Nanobody edits against a 4'-phosphopantetheinyl transferase domain

The target was the 4'-phosphopantetheinyl transferase domain-containing protein from Agaricomycetes, and the binder was a nanobody, with both chains numbered sequentially.

Target sequence: MTILGIGVDLVHIPRIAALISRRTEAKFAAKILSRVEYAQWNALRQSASTSPFAPAVGEGGGESQKNYESKEFGSAHPTQPEIEAARVRFLAVRWGVKEAAYKAMYPYARATWKELSYTSLTATSKPRVEYLPTRSSPDRMENKIGNLHVSVSHDGEYVYASVLAESAS

Starting nanobody sequence: QVQLVEYGGGSVQAGGYLRLSCVASGSISSILNMGWYRQAPGKERELVASIFSNGSTYYADSVKGRFTISRDNAKNTVYLQMNSLKPEDTAVYYCAAILFRGAFSSYWGQGTQVTVSS

Folding the sequences together gives this model.
Amino acid sequence: MTILGIGVDLVHIPRIAALISRRTEAKFAAKILSRVEYAQWNALRQSASTSPFAPAVGEGGGESQKNYESKEFGSAHPTQPEIEAARVRFLAVRWGVKEAAYKAMYPYARATWKELSYTSLTATSKPRVEYLPTRSSPDRMENKIGNLHVSVSHDGEYVYASVLAESAS
Amino acid sequence: QVQLVEYGGGSVQAGGYLRLSCVASGSISSILNMGWYRQAPGKERELVASIFSNGSTYYADSVKGRFTISRDNAKNTVYLQMNSLKPEDTAVYYCAAILFRGAFSSYWGQGTQVTVSS
Repeated sequence: MTILGIGVDLVHIPRIAALISRRTEAKFAAKILSRVEYAQWNALRQSASTSPFAPAVGEGGGESQKNYESKEFGSAHPTQPEIEAARVRFLAVRWGVKEAAYKAMYPYARATWKELSYTSLTATSKPRVEYLPTRSSPDRMENKIGNLHVSVSHDGEYVYASVLAESAS
Repeated sequence: QVQLVEYGGGSVQAGGYLRLSCVASGSISSILNMGWYRQAPGKERELVASIFSNGSTYYADSVKGRFTISRDNAKNTVYLQMNSLKPEDTAVYYCAAILFRGAFSSYWGQGTQVTVSS
């Protein structure tokens, strides 16, 4: 097992917001996100619509509903500004991770945005970045890319991403 | 925070049917969307179908009319009914959830194999 490289990237989230406008947000997202990431990003916006089927908590349910938390699927209702902020953060994190991944793999691979996918940290899973090359060439070294290790940190309006690339051996 | 477990994968002949289920546990009140994704060897993972908290659904063009997503809130379970299966549907199927708790995150199940033989 050999380390091929380490890459880092520091991202200021408002700078990412400034790089995109509402008119070009979808085009920017389609450029940097893999198909699976774009599907998840797009679902964030669809989740933000008003919920005509959700009962109004505390209005029609009376006082008994105040005494316990709902455990049912879909009871949370983020606001439109929260959704928009989360969509920008989603893009900023993937921008930083993919910049860091590119640096970690260069010059052995020159990964495109679409060939990289990031899954964030959960309580049961460490974060993952996956490299799935869509092209093959006898001159390319991307078949030598093994595991990618990623860590992401947030502080205020900053995202820090680091990626370590191993050889496939 | 959220655990997702898929059930119902297996092998069937073309033209057959399967029903997948995904049981969610943990902090499920924060789930805004649940969906089924699939990944065939050497291909990227793709969205197959999803269902939102307001009940609206989405289907990939390749499965429209053949697959149906539904949910049972009492059991915290989302189903994928797969009819008229084709060999092209062969993949590992993953359940995924999108959550919001101050920030958005996603959770994935371990996956269940679906194999459709001709």

Every structure and every binding effect described here was computed, not measured.

1. The first candidate was built on the starting sequence, which served as the parent sequence, and carried S29Y/I31F in CDR1. The pair was predicted to weaken binding. In the parent sequence, S29 lay against target S70 and its backbone hydrogen-bonded with S75 and A76, while I31 touched F73 and shared a backbone hydrogen bond with G74. In the candidate the nanobody settled in a different pose, where Y29 had no lasting contact and F31 only brushed target E157. The two larger aromatic side chains may have been too bulky for the original arrangement, though the pair does not show which mattered. Neither edit was carried forward.

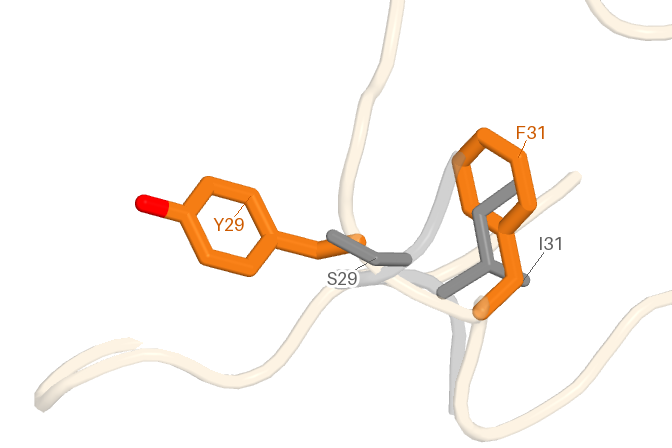
Close-up of S29Y/I31F with the old binder laid onto the new pose, old side chains gray and new ones orange; no target residue (blue) was close enough to be drawn. Only one of the repeated predictions is pictured each time, with dashes for its possible hydrogen bonds; the discussion ignores those that don't recur across predictions.

2. The next candidate carried F100W, in CDR3. Predicted affinity rose, and W100 became part of the parent sequence. F100 had rested against target P78 and E82. W100 kept both neighbors, added A76 and H77, and its side chain hydrogen-bonded to the backbone of S75. The shifted pose had a cost, since I28 left K71 and the backbone of S29 let go of S75 and A76. A likely reason for the net gain is that tryptophan offers a larger aromatic surface than phenylalanine and can also form a hydrogen bond.

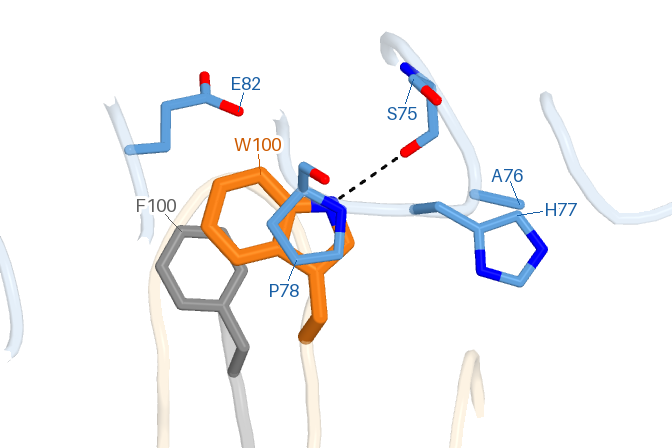
Close-up of F100W with target residues S75, A76, H77, P78 and E82.

3. The edit S53T, in CDR2, added a single methyl group to a side chain that had no lasting contact with the target in the parent sequence. It was predicted to weaken binding. T53 did reach target G74, and the shifted pose restored the backbone hydrogen bond from S29 to S75, along with the contacts of I31 with F73 and G74. In exchange, N33 and I98 both lost target A43. The loss at A43 may have outweighed the new contacts, but the contacts alone do not settle it. S53 was kept.

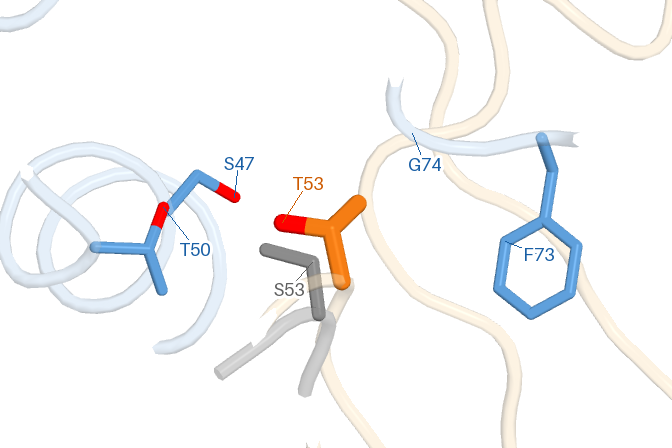
Close-up of S53T with target residues S47, T50, F73 and G74.

4. This candidate joined N33A, in CDR1, to W100D, in CDR3. Predicted affinity fell by a large margin, and the model gave no pose that could be trusted. In the parent sequence N33 touched target A43, while W100 covered A76, H77, P78 and E82 and hydrogen-bonded to the backbone of S75. Aspartate is small and negatively charged, so it probably could not replace that aromatic surface, least of all beside the acidic E82. The share owed to N33A remained unknown, and the parent sequence stood.

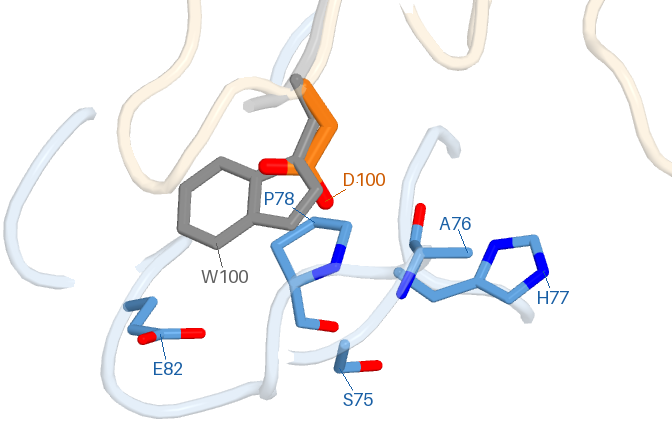
Close-up of W100D laid onto the parent pose, with target residues S75, A76, H77, P78 and E82.

5. Two hydrophobic residues were replaced by serine in L32S/I98S, one in CDR1 and one in CDR3. The candidate was predicted to bind far more weakly, without a dependable pose. L32 had been in contact with target P78, and I98 with A43 and L44, all nonpolar residues. Serine is smaller and polar, so the likely cause is lost hydrophobic contact, although the pair does not divide the blame. Both edits were dropped.

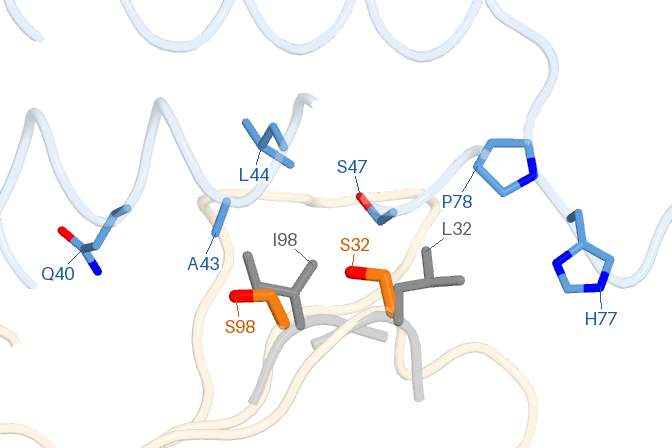
Close-up of L32S/I98S laid onto the parent pose, with target residues Q40, A43, L44, S47, H77 and P78.

6. The same two positions were edited again as L32Y/I98L, this time with large or greasy side chains. Predicted affinity was lower than that of the parent sequence. Y32 kept P78, gained target L44 and hydrogen-bonded to that residue's backbone, while L98 kept L44 but lost A43. Elsewhere S29 and I31 regained contacts with S75, F73 and G74, whereas N33 left A43, W100 left H77 and W108 left Q40. These scattered losses may have outweighed what Y32 gained, but neither edit could be judged alone. The parent sequence was retained.

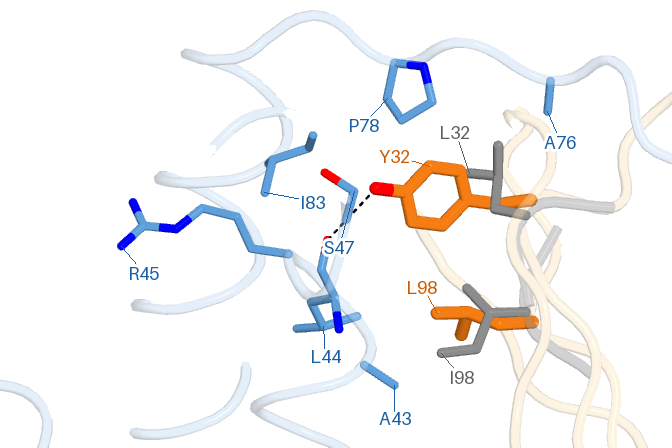
Close-up of L32Y/I98L with target residues A43, L44, R45, S47, A76, P78 and I83.

7. In CDR2, F52H exchanged one ring for a smaller and more polar one. The edit was expected to hurt binding badly. F52 had rested on target A43 and on Q46; H52 lost both and touched S47 instead. The pose shifted, and a new contact between Y107 and target T122 did not make up the difference. Histidine probably suited the nonpolar surface of A43 less well than phenylalanine did. F52 stayed in place.

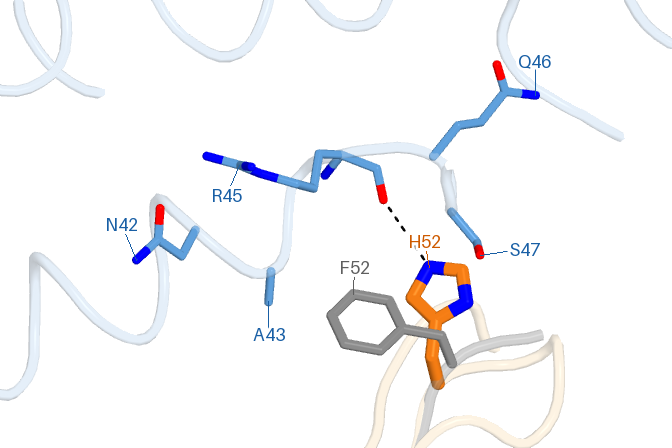
Close-up of F52H with target residues N42, A43, R45, Q46 and S47.

8. S53Y placed a large aromatic residue at the CDR2 position where threonine had been tried. Predicted affinity was essentially unchanged. Unlike S53, which had no lasting contact, Y53 lay against target Q46 and H77 and hydrogen-bonded to Q46. Such additions might have been expected to help, and the contacts do not explain why they brought no net gain. The edit was not carried forward.

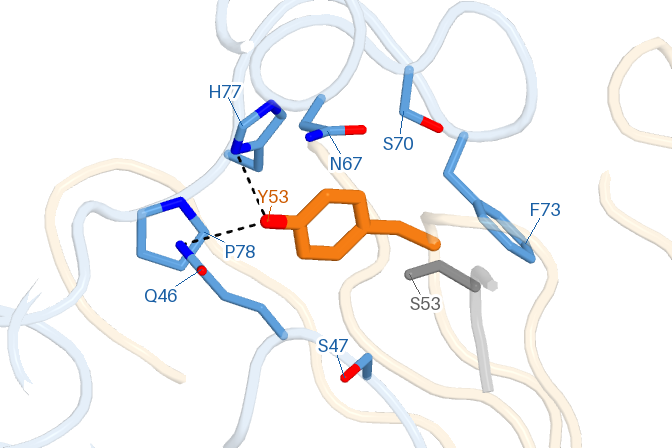
Close-up of S53Y with target residues Q46, S47, N67, S70, F73, H77 and P78.

9. The candidate F52Y/F104Y added one hydroxyl group to each of two phenylalanines, in CDR2 and CDR3. It was predicted to bind far more weakly, and its pose could not be relied on. F52 had touched target A43 and Q46, and F104 had been surrounded by L44, P78, I83 and A86. A polar hydroxyl was probably unwelcome among those nonpolar residues, but the pair leaves open which tyrosine did the harm. Both phenylalanines were retained.

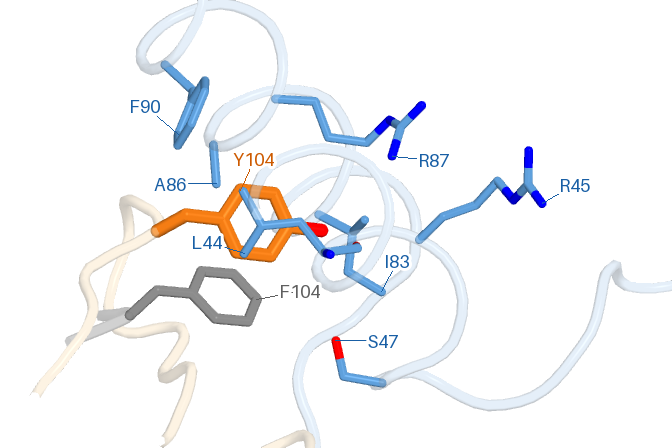
Close-up of F104Y laid onto the parent pose, with target residues L44, R45, S47, I83, A86, R87 and F90.

10. W100D returned in CDR3, now beside R101D. Binding was predicted to be about as strong as before. The nanobody took a different pose, in which D100 had no lasting contact and D101 only grazed target H154. All the contacts of W100 with S75, A76, H77, P78 and E82 were gone, so the two edited residues do not explain how affinity held. The result therefore says little about what suits the original site. The parent sequence was unchanged.

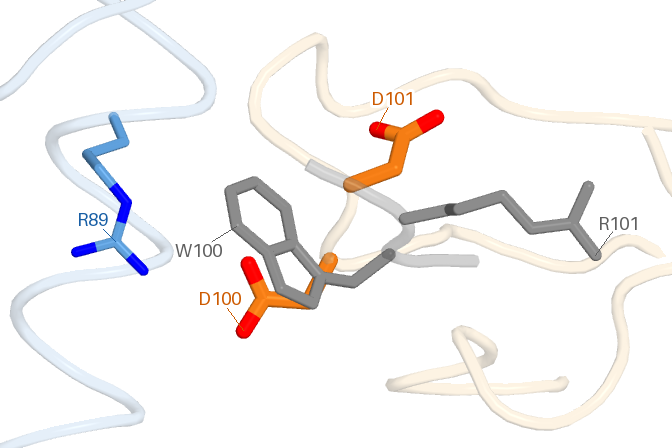
Close-up of W100D/R101D with the old binder laid onto the new pose and target residue R89.

11. Here W100D was paired with F52L, in CDR2. Predicted affinity dropped sharply, again with no pose firm enough to interpret. The parent sequence had F52 on target A43 and Q46, and W100 on the stretch from S75 to P78 and on E82. Both edits removed an aromatic ring, and one also brought in a negative charge, which offers a plausible reason for the fall. The separate effect of F52L could not be read from this candidate, and neither edit was kept.

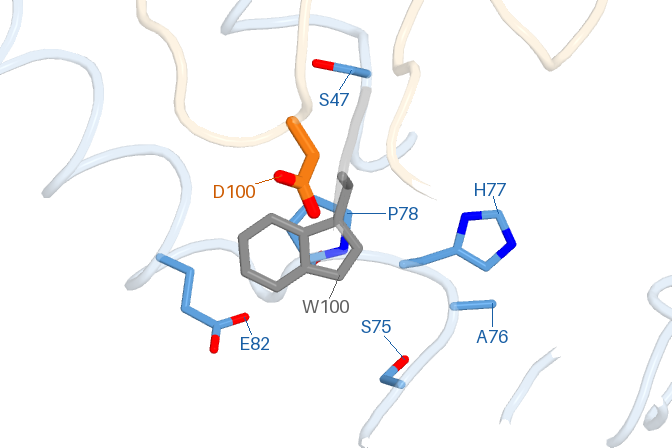
Close-up of W100D laid onto the parent pose, with target residues S47, S75, A76, H77, P78 and E82.

12. W100D was then made alone. By itself it was predicted to weaken binding severely, and the pose was not reliable. This isolated the edit: exchanging W100 for aspartate was enough to undo the predicted binding, without help from N33A or F52L. The loss of aromatic surface over A76, H77 and P78, together with a negative charge near target E82, is the likely reason. W100 remained in the parent sequence.

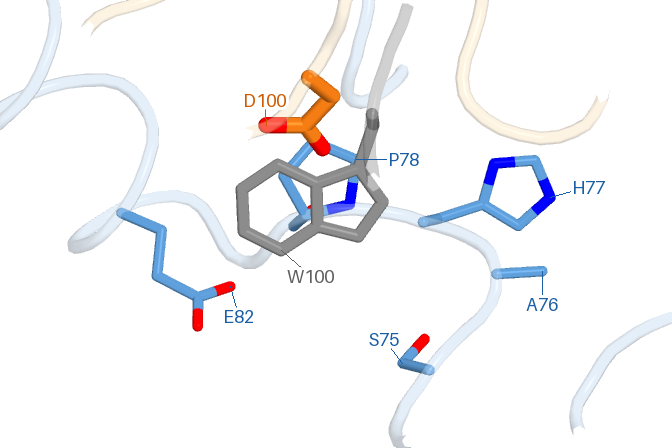
Close-up of W100D alone laid onto the parent pose, with target residues S75, A76, H77, P78 and E82.

13. The candidate N33G/S53N changed one residue in CDR1 and one in CDR2. It was expected to bind much more weakly, with no trustworthy pose. N33 had touched target A43, a contact that glycine, having no side chain, probably could not supply. S53 had no lasting contact to lose, yet asparagine there may still have done harm, and the pair cannot tell the two apart. Neither edit was adopted.

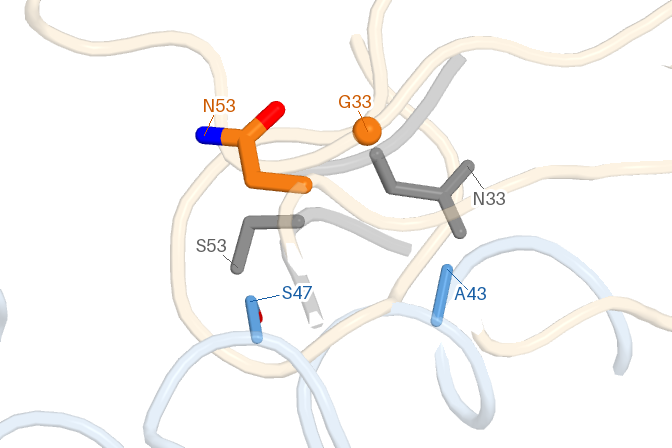
Close-up of N33G/S53N laid onto the parent pose, with target residues A43 and S47.

14. L32F/S106L placed a phenylalanine in CDR1 and a leucine in CDR3. Together they were predicted to strengthen binding, and both entered the parent sequence. L32 had touched only target P78; F32 reached L44, R45, Q46, P78 and I83. S106 had been idle, whereas L106 met Q40. The shifted pose also let the S53 side chain hydrogen-bond to the backbone of Q46, joined the backbones of N54 and Q46, and brought Y107 to T122. Wider hydrophobic contact is the probable reason, though the two edits were not separated.

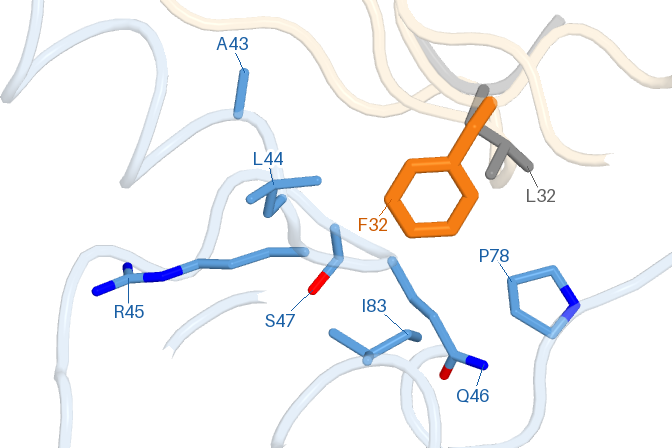
Close-up of L32F with target residues A43, L44, R45, Q46, S47, P78 and I83.

15. N33R, in CDR1, was tested alone on the new parent sequence. Predicted affinity was far lower, and no pose could be trusted. N33 had been in contact with target A43, a small nonpolar residue. Arginine is much longer and carries a positive charge, so it was probably both too large and too polar for that spot. N33 was kept.

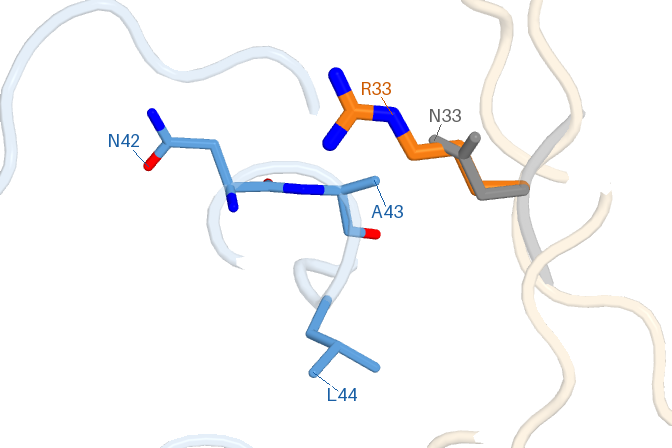
Close-up of N33R laid onto the parent pose, with target residues N42, A43 and L44.

16. F32K replaced the newly gained CDR1 phenylalanine with a lysine. The edit was predicted to weaken binding drastically, leaving no reliable pose. F32 had touched target L44, R45, Q46, P78 and I83. Lysine has no ring and would have brought a positive charge close to R45, which is also positive, so repulsion and lost hydrophobic contact are both plausible. F32 was retained.

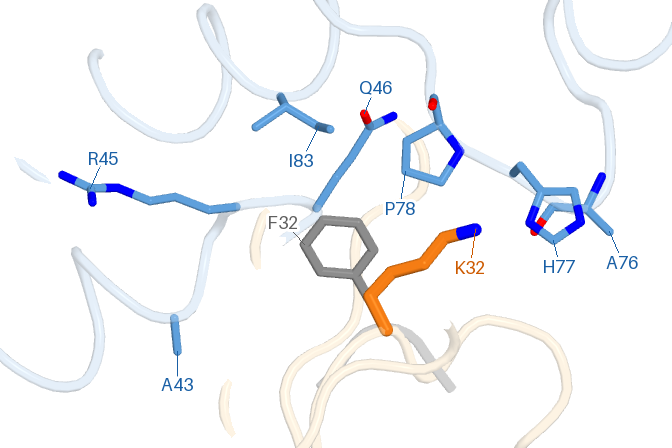
Close-up of F32K laid onto the parent pose, with target residues A43, R45, Q46, A76, H77, P78 and I83.

17. Two CDR3 residues were changed in I98Q/F104L. Predicted affinity was again much lower, and the pose was uncertain. I98 had rested on target A43 and L44, and F104 on L44, P78, I83 and A86. Glutamine put a polar group against nonpolar residues, and leucine gave up an aromatic ring; either could have been responsible. The parent sequence stood.

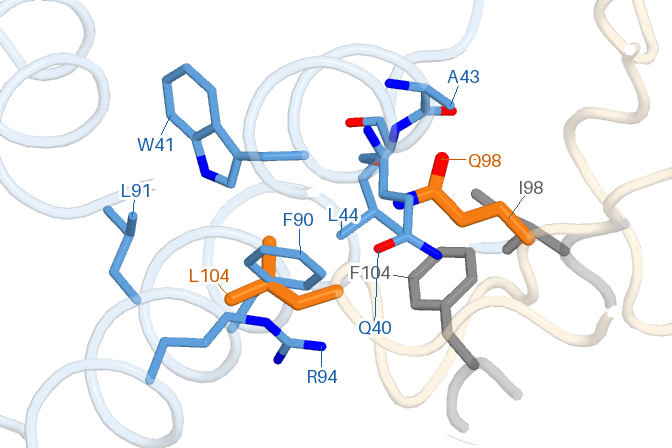
Close-up of I98Q/F104L laid onto the parent pose, with target residues Q40, W41, A43, L44, F90, L91 and R94.

The best design overall was thus the starting nanobody with L32F, F100W and S106L, and it was predicted to bind far more strongly than the starting sequence.

Best nanobody sequence: QVQLVEYGGGSVQAGGYLRLSCVASGSISSIFNMGWYRQAPGKERELVASIFSNGSTYYADSVKGRFTISRDNAKNTVYLQMNSLKPEDTAVYYCAAILWRGAFSLYWGQGTQVTVSS

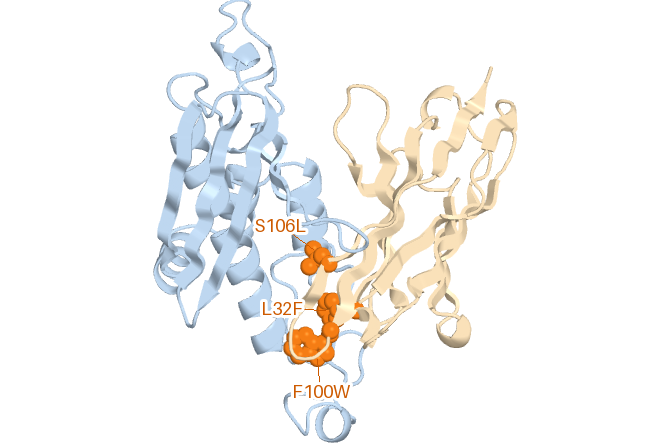
The whole final complex, with the target pale blue, the binder pale orange and the side chains that differ from the start shown as orange spheres.

Taken together, the predictions favored a binder that covers the target's nonpolar patch, formed by A43, L44, P78, I83 and A86, with large hydrophobic side chains. Position 100 carried much of the interface and favored tryptophan over phenylalanine. Aspartate there was predicted to be ruinous alone, and its one neutral showing, beside R101D, came in a different pose. Position 32 favored phenylalanine, and lysine was clearly unsuitable. Serine and tyrosine also fared poorly at 32, but only alongside edits at 98.

Position 52 favored phenylalanine over histidine; tyrosine and leucine failed there only in company. Phenylalanine at 104 and isoleucine at 98 were likewise the safest choices, though no edit at either was tested alone. At 33, asparagine against A43 was favored over arginine, while alanine and glycine were seen only in pairs. Position 53 was harder to read: serine was favored over threonine, tyrosine was neutral, and asparagine failed beside N33G. Leucine at 106 arrived together with L32F, so its own value remained open.

What to avoid, on these predictions, was charge at positions 32, 33 and 100, and small or polar replacements for the hydrophobic residues facing the patch. New contacts were not a sufficient guide, because several candidates gained some and were still predicted to bind no better.